# A nanobody against the C-terminal end of an archaeal arsenate reductase

A phenylalanine closes the chain of the target, the archaeal arsenate reductase ArsC (ARSC1), as modelled here. It sits beside a helical surface that mixes leucines with acidic residues, and a nanobody (VHH) was varied against this site. All structures and binding effects described here were inferred by computation, and none was observed in an experiment.

Target sequence: MKLYHNPRCSKSRQTLDLVNNESPEIVLYLKNPLSKQQIKDLITRLKDPISELIRWGDKEAPNKPEHIDSGVIIDILVENPKLMQRPILDNGKVAIICRPPEKSLDLF

Starting nanobody: QVQLQESGGGLVQAGGSLRLSCAASGNTSDIRAMGWYRQAPGKEREFVAAIATSGLTGYADSVKGRFTISRDNAKNTVYLQMNSLKPEDTAVYYCASNFLKYWGQGTQVTVSS

Residues are numbered sequentially along each chain, without an antibody numbering scheme. At the start, the binder's CDR1 lay against the target's Leu105 and Asp106, CDR2 covered the terminal Phe108, and CDR3 reached Pro100 and Lys103. The framework residues Tyr37 and Phe47 met the target's Glu102. Every swap was made in the binder, and each step was compared with the reference, the best design up to that point.

## CDR1 and CDR2 around Leu105

Step 1 changed alanine 33 to glycine and glycine 58 to serine. The modelled interface deteriorated sharply. Ala33 in CDR1 had rested on the target's Leu105 and Asp106, with its backbone hydrogen-bonded to Asp106, while Gly58 in CDR2 had only grazed Leu18 and Leu105. The variant had no reliable placement. Losing a methyl group at 33 or bringing a hydroxyl near the leucines may have been responsible.

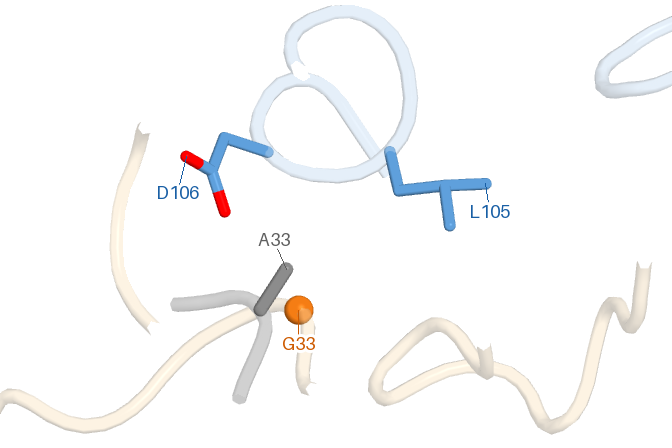
Alanine 33 to glycine beside the target's Leu105 and Asp106, with the old side chain gray, the new one orange and target residues blue. Dashes in these pictures mark polar contacts in a single prediction; the discussion ignores those that don't recur across predictions.

Step 2 changed arginine 32 to lysine and glycine 58 to alanine. The pair was predicted to improve binding and became the reference. Lys32 in CDR1 lay against the target's Asp106 as arginine had, while Ala58 now packed on Leu18 and Leu105. A methyl group suits such a nonpolar patch, though neither swap was tested alone. Elsewhere, the binder's Phe99 gained contact with Pro100 and left Lys47, its Tyr37 stopped packing on Glu102, and its Thr53 lost a hydrogen bond to the Phe108 backbone.

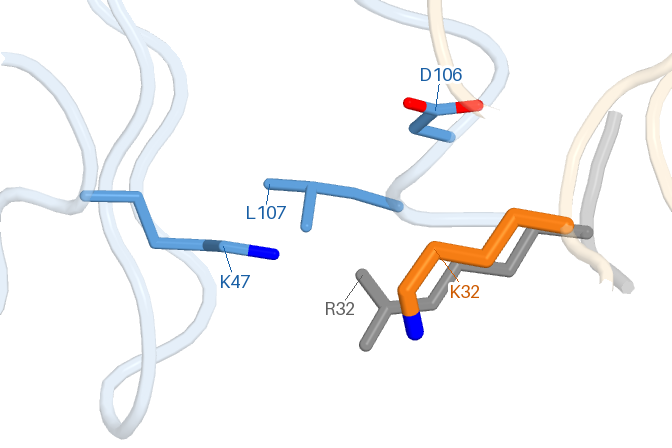
Arginine 32 to lysine, with the target's Lys47, Asp106 and Leu107.

Step 3 combined alanine 52 to glycine, serine 54 to threonine and lysine 101 to threonine. Together they were predicted to impair binding severely. In CDR2, Ala52 had nestled against the target's Leu105 and Phe108, which glycine hardly reached. Ser54 had packed on Phe108 and hydrogen-bonded to its backbone, whereas Thr54 only brushed Phe108 and Glu22. Position 101 in CDR3 had no lasting contact in either form. The loop seemed to have loosened its hold on the target's terminus.

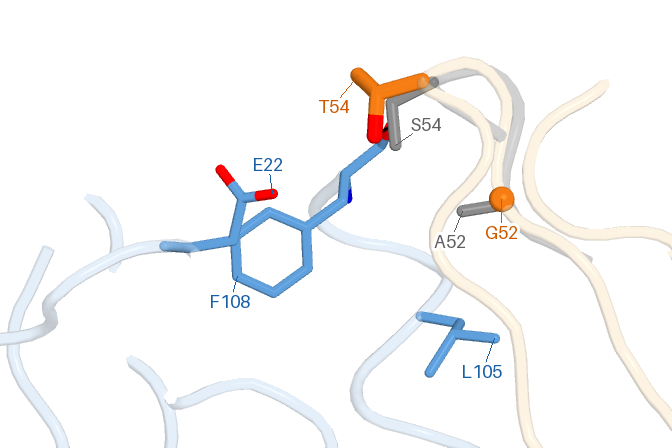
Alanine 52 to glycine and serine 54 to threonine, near the target's Glu22, Leu105 and Phe108.

## CDR3 and the neighbouring CDR2 loop

In step 4, isoleucine 51 went to methionine and phenylalanine 99 to aspartate. The modelled interface deteriorated greatly, and no dependable pose emerged. Ile51 in CDR2 had scarcely touched the target's Leu105, but Phe99 in CDR3 had covered Pro100 and Lys103 and made a backbone hydrogen bond to Asp106. Trading that ring for a negative charge near an acidic residue was the likelier cause.

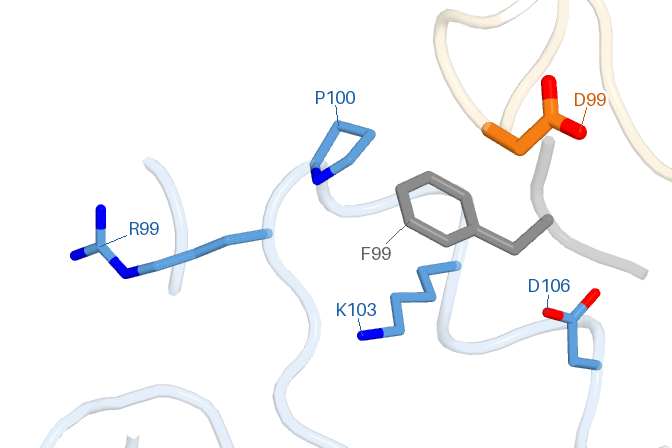
Phenylalanine 99 to aspartate, among the target's Arg99, Pro100, Lys103 and Asp106.

Step 5 paired alanine 50 to leucine with alanine 52 to glycine, which was predicted to impair binding. Leu50 in CDR2 reached the target's Glu102 and Leu105, where alanine had only skimmed Leu105, and the binder's Thr53 regained its bond to the Phe108 backbone. However, Gly52 again fell short of Leu105 and Phe108, and the binder's Tyr37 lost its hydrogen bond to Glu102. The new packing apparently did not make up for these losses.

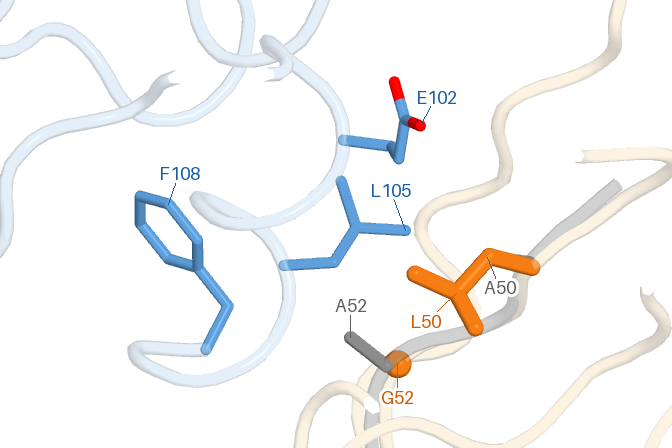
Alanine 50 to leucine and alanine 52 to glycine, facing the target's Glu102, Leu105 and Phe108.

Step 6 changed only threonine 53 to arginine. The modelled interface improved, and this design became the reference. Both residues made only glancing contact from CDR2 with the target's Phe108, so the contacts did not explain the gain. A positive charge near an acidic surface might have helped, but no salt bridge appeared.

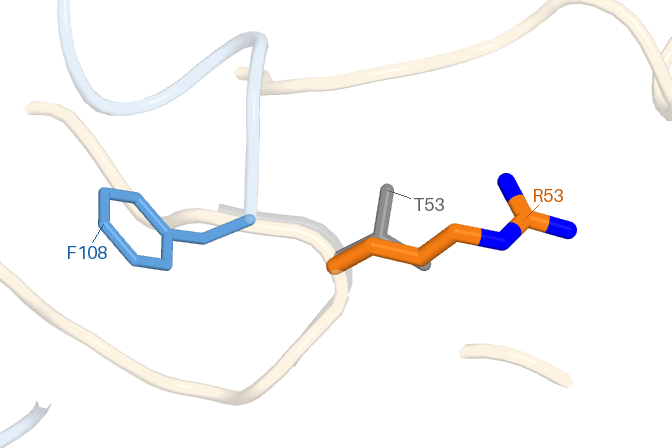
Threonine 53 to arginine beside the target's Phe108.

## The residues around Asp106

Step 7 took lysine 32 to serine, serine 54 to aspartate and phenylalanine 99 to threonine. This set was predicted to impair binding heavily. Lys32 and Phe99 had both met the target's Asp106, and Ser54 had been paired backbone to backbone with Phe108. No trustworthy pose remained. The swaps removed a positive charge and a ring while adding an acid near the target's terminus, and any of these could have mattered.

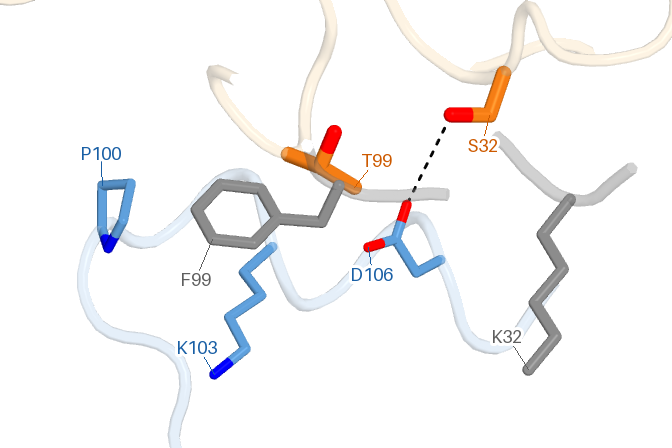
Lysine 32 to serine and phenylalanine 99 to threonine, with the target's Pro100, Lys103 and Asp106.

Step 8 brought alanine 33 to serine, serine 54 to threonine and leucine 100 to arginine. The modelled interface improved, and all three were carried forward. Ser33 kept alanine's packing on the target's Leu105 and Asp106 and its backbone bond, and added a side-chain hydrogen bond to Asp106. A hydroxyl is a natural partner for a carboxylate, making this a plausible source of the gain, though it was not isolated.

Thr54 preserved the contacts with Phe108, so threonine alone was unlikely to explain step 3. Neither leucine nor arginine at 100 in CDR3 held a steady contact. The gain came even though the binder's Tyr37 lost its bond to Glu102 and its Ala58 drew away from Leu105.

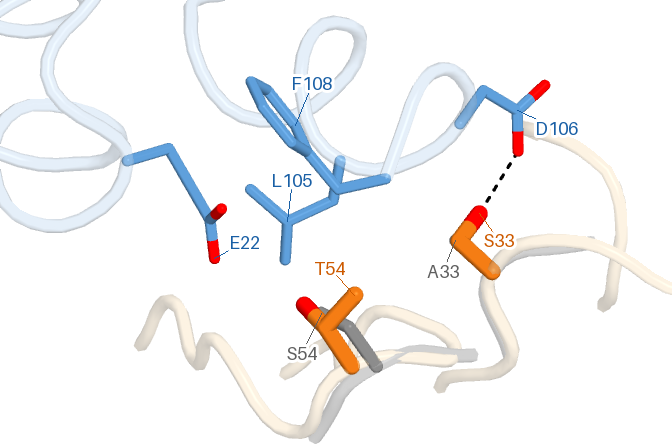
Alanine 33 to serine and serine 54 to threonine, with the target's Glu22, Leu105, Asp106 and Phe108.

Step 9 changed serine 33 to glutamine, isoleucine 51 to tyrosine and asparagine 98 to glycine. A large deterioration of the modelled interface followed. Gln33 still touched the target's Leu105 and hydrogen-bonded to Asp106, but the backbone bond and packing on Asp106 were gone, as was the contact from the binder's Lys32. Tyr51 stayed marginal, and Gly98 gave up a faint CDR3 contact with Asp106. Although the binder's Leu56 and Ala58 gained packing on Leu105, the longer glutamine may have held CDR1 away from the aspartate.

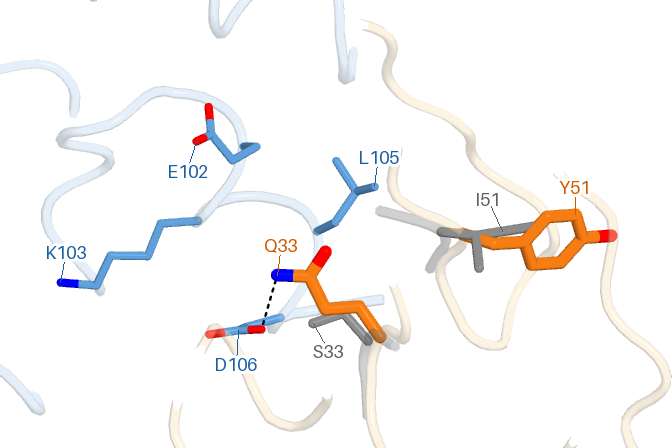
Serine 33 to glutamine and isoleucine 51 to tyrosine, near the target's Glu102, Lys103, Leu105 and Asp106.

## The nonpolar contacts and their edges

Step 10 swapped alanine 52 to threonine and phenylalanine 99 to leucine. The two were predicted to impair binding badly, leaving the pose uncertain. Threonine put a branched, polar group where alanine had fitted against the target's Leu105 and Phe108. Leucine kept position 99 nonpolar but lacked the flat ring that had covered Pro100 and Lys103. Either change of shape could have been at fault.

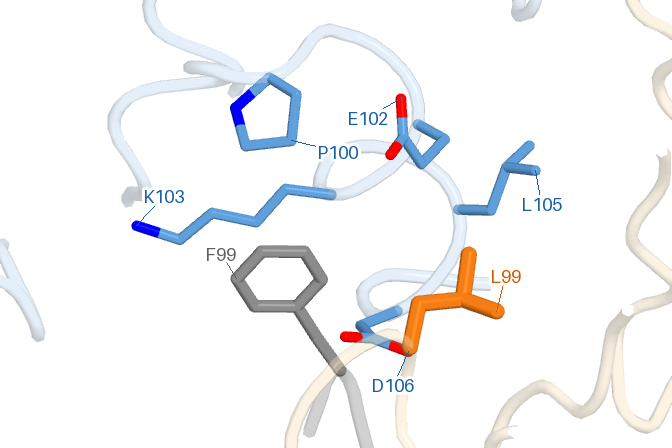
Phenylalanine 99 to leucine, with the target's Pro100, Glu102, Lys103 and Asp106.

With leucine 56 to phenylalanine and alanine 58 to leucine in step 11, the modelled interface deteriorated markedly. In CDR2, Leu56 had lain against the target's Glu22 and Phe108, and Ala58 against Leu18. The enlarged pair could not be placed reliably, suggesting that this patch had little spare room.

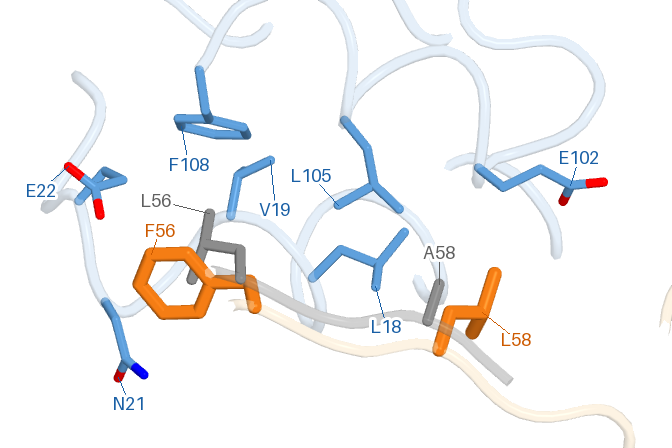
Leucine 56 to phenylalanine and alanine 58 to leucine, facing the target's Leu18, Glu22, Leu105 and Phe108.

Step 12 returned lysine 32 to arginine and threonine 54 to serine. Predicted binding was essentially unchanged, and the reference stood. Arg32 formed a salt bridge with the target's Asp106, and Ser54 kept the packing and backbone pairing with Phe108. Both positions appeared to accept these close relatives, and the new salt bridge brought no evident net benefit.

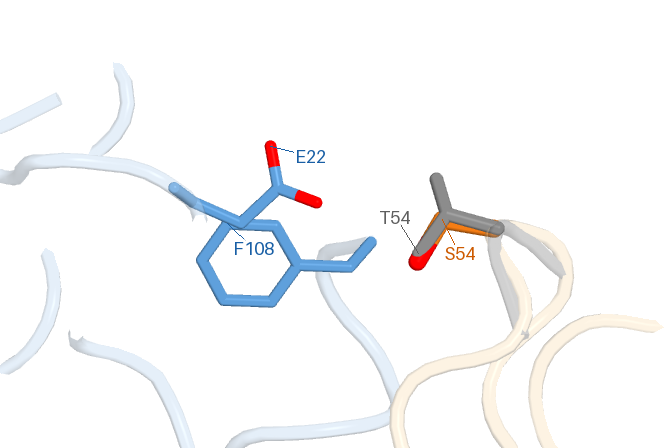
Threonine 54 to serine beside the target's Glu22 and Phe108.

## CDR2 facing Phe108

Step 13 changed just alanine 52 to phenylalanine, a swap predicted to impair binding drastically. Alanine's methyl group had sat against the target's Leu105 and Phe108, and with the ring no credible pose was found. This loss belonged to position 52 alone, and probably reflected a space too tight for an aromatic side chain.

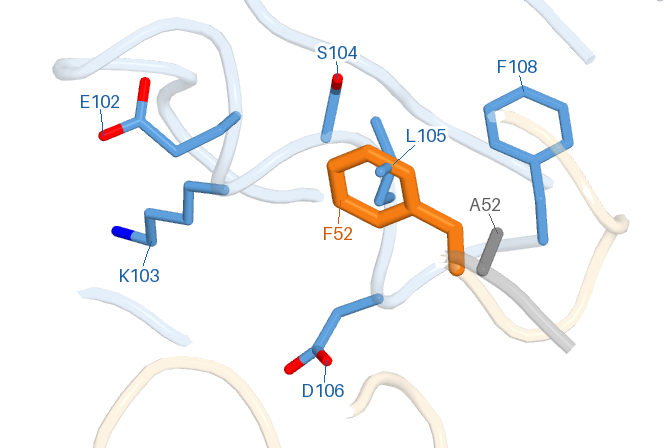
Alanine 52 to phenylalanine, overlaid on the reference pose near the target's Leu105, Asp106 and Phe108.

Step 14 combined alanine 52 to phenylalanine with leucine 56 to phenylalanine. The modelled interface again deteriorated steeply. Both original residues had packed on the target's Phe108, and the variant found no settled position. Since the swap at 52 was damaging by itself, this showed only that a ring at 56 did not rescue it.

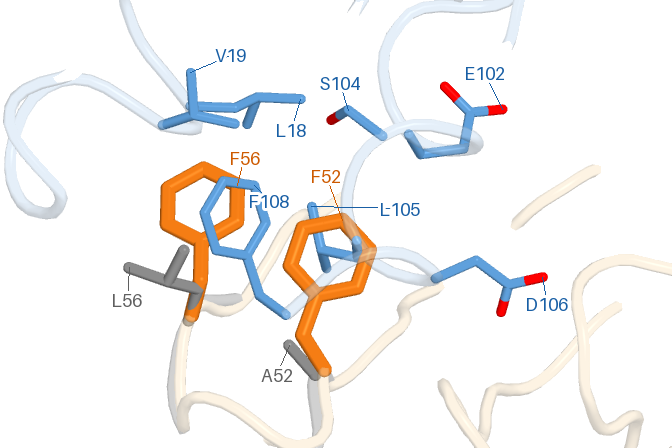
Alanine 52 and leucine 56 each to phenylalanine, overlaid on the reference pose with the target's Leu18, Val19, Leu105 and Phe108.

Step 15 changed alanine 52 to valine, arginine 53 to valine and threonine 54 to phenylalanine. These swaps were predicted to impair binding greatly, and the placement became unreliable. They undid the favourable arginine and added bulk at two positions that had pressed on the target's Phe108. Crowding may have prevented the backbone pairing at 54.

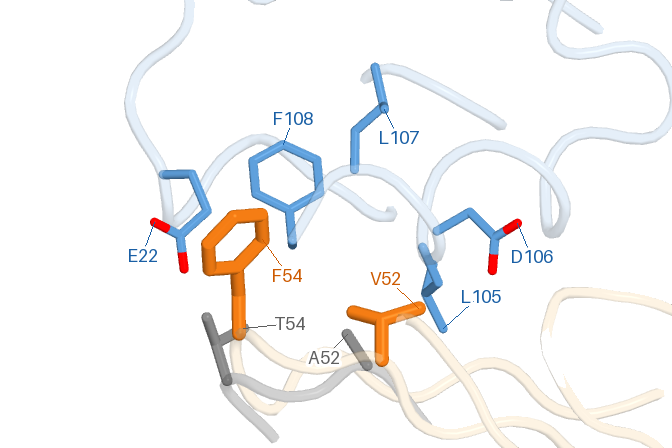
Alanine 52 to valine and threonine 54 to phenylalanine, overlaid on the reference pose by the target's Glu22, Leu105 and Phe108.

## Across the three loops

Step 16 took lysine 32 to histidine, isoleucine 51 to methionine and alanine 52 to tyrosine. The modelled interface deteriorated severely, and the nanobody moved to another surface. His32 met the target's Glu79 instead of Asp106, and Met51 had no stable contact. Tyr52 lay on Pro62, Ile76 and Glu79 and hydrogen-bonded to the Glu60 backbone. The move was consistent with a ring at 52 not fitting the original site.

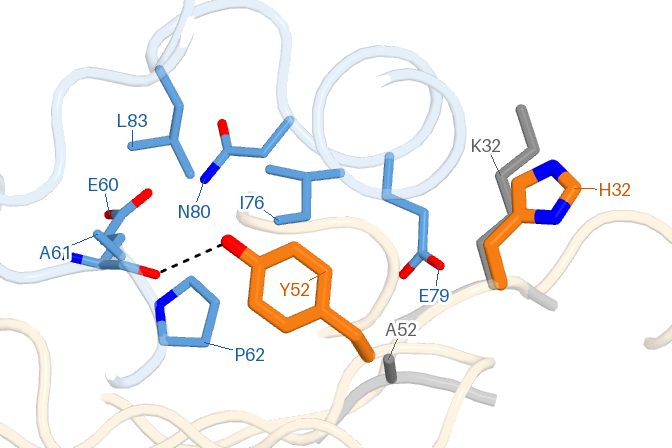
Alanine 52 to tyrosine and lysine 32 to histidine, in an overlay with the target's Glu60, Pro62, Ile76 and Glu79.

Step 17 joined lysine 32 to valine with leucine 56 to phenylalanine. This was predicted to impair binding substantially, with no convincing pose. Valine removed the positive charge beside the target's Asp106, and phenylalanine enlarged the residue against Glu22 and Phe108. Every design with Phe56 had fared badly, but each had carried another swap.

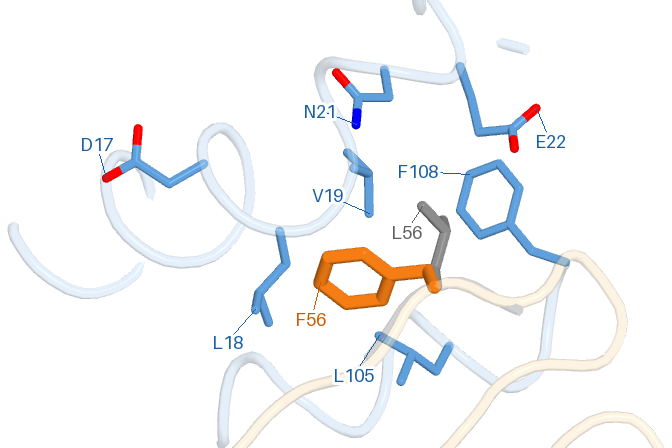
Leucine 56 to phenylalanine, overlaid on the reference pose near the target's Leu18, Glu22, Leu105 and Phe108.

Step 18 changed serine 33 to glutamate, leucine 56 to tyrosine and phenylalanine 99 to arginine. The modelled interface deteriorated sharply as the pose shifted. Glu33 kept contact with the target's Leu105 but lost Asp106, perhaps through charge repulsion. Tyr56 moved onto Glu102, Lys103, Leu105 and Asp106, hydrogen-bonding to the last. Arg99 turned to Val19 and Glu22, forming a salt bridge with Glu22 and bonds to the Ser104 and Leu107 backbones. These new polar contacts did not appear to replace the original fit.

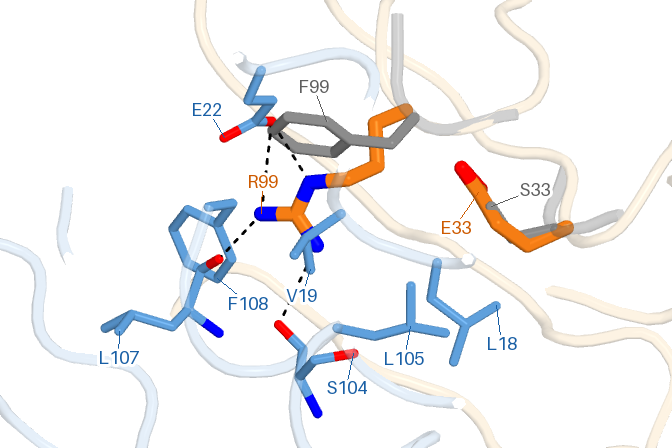
Serine 33 to glutamate and phenylalanine 99 to arginine, in an overlay with the target's Val19, Glu22, Ser104, Leu105 and Leu107.

## What the site asks of a binder

The best design was the one from step 8. It was predicted to improve binding greatly over the start, and its interface was modelled with confidence. It carried arginine 32 to lysine, alanine 33 to serine, threonine 53 to arginine, serine 54 to threonine, glycine 58 to alanine and leucine 100 to arginine.

Final nanobody: QVQLQESGGGLVQAGGSLRLSCAASGNTSDIKSMGWYRQAPGKEREFVAAIARTGLTAYADSVKGRFTISRDNAKNTVYLQMNSLKPEDTAVYYCASNFRKYWGQGTQVTVSS

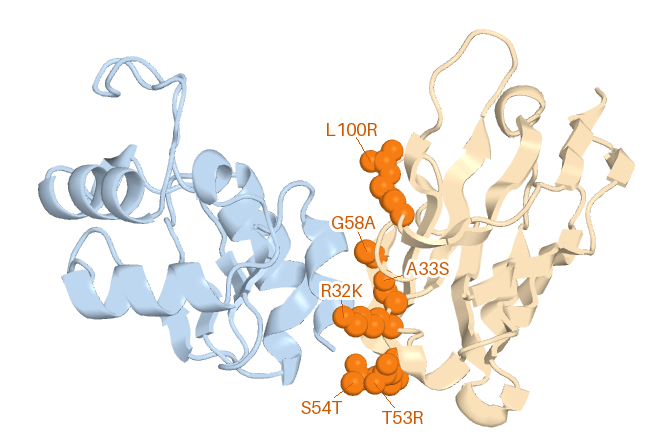
The whole final complex, with the target pale blue, the binder pale orange and side chains that differ from the start as orange spheres.

Around the target's Asp106, the predictions favoured lysine or arginine at binder position 32 and a small residue at 33, where serine bonded through both backbone and side chain. They also favoured keeping the binder's Phe99, with its ring on Pro100 and Lys103 and its backbone bonded to Asp106. The framework's Phe47, never varied, stayed against Glu102.

Around the target's Leu105 and Phe108, they favoured alanine at binder position 52 and serine or threonine at 54, preserving the backbone pairing. Leucine at 56 suited Glu22 and Phe108, and alanine at 58 suited Leu18. Arginine was preferred to threonine at 53, for reasons the contacts left open.

The predictions argued against glycine or anything larger than alanine at 52, extra bulk at 56 and 58, and replacing Phe99. Acidic side chains at 33, 54 or 99 also appeared only in designs that fared poorly. Most of these warnings came from combined swaps, and only the one against phenylalanine at 52 was established alone.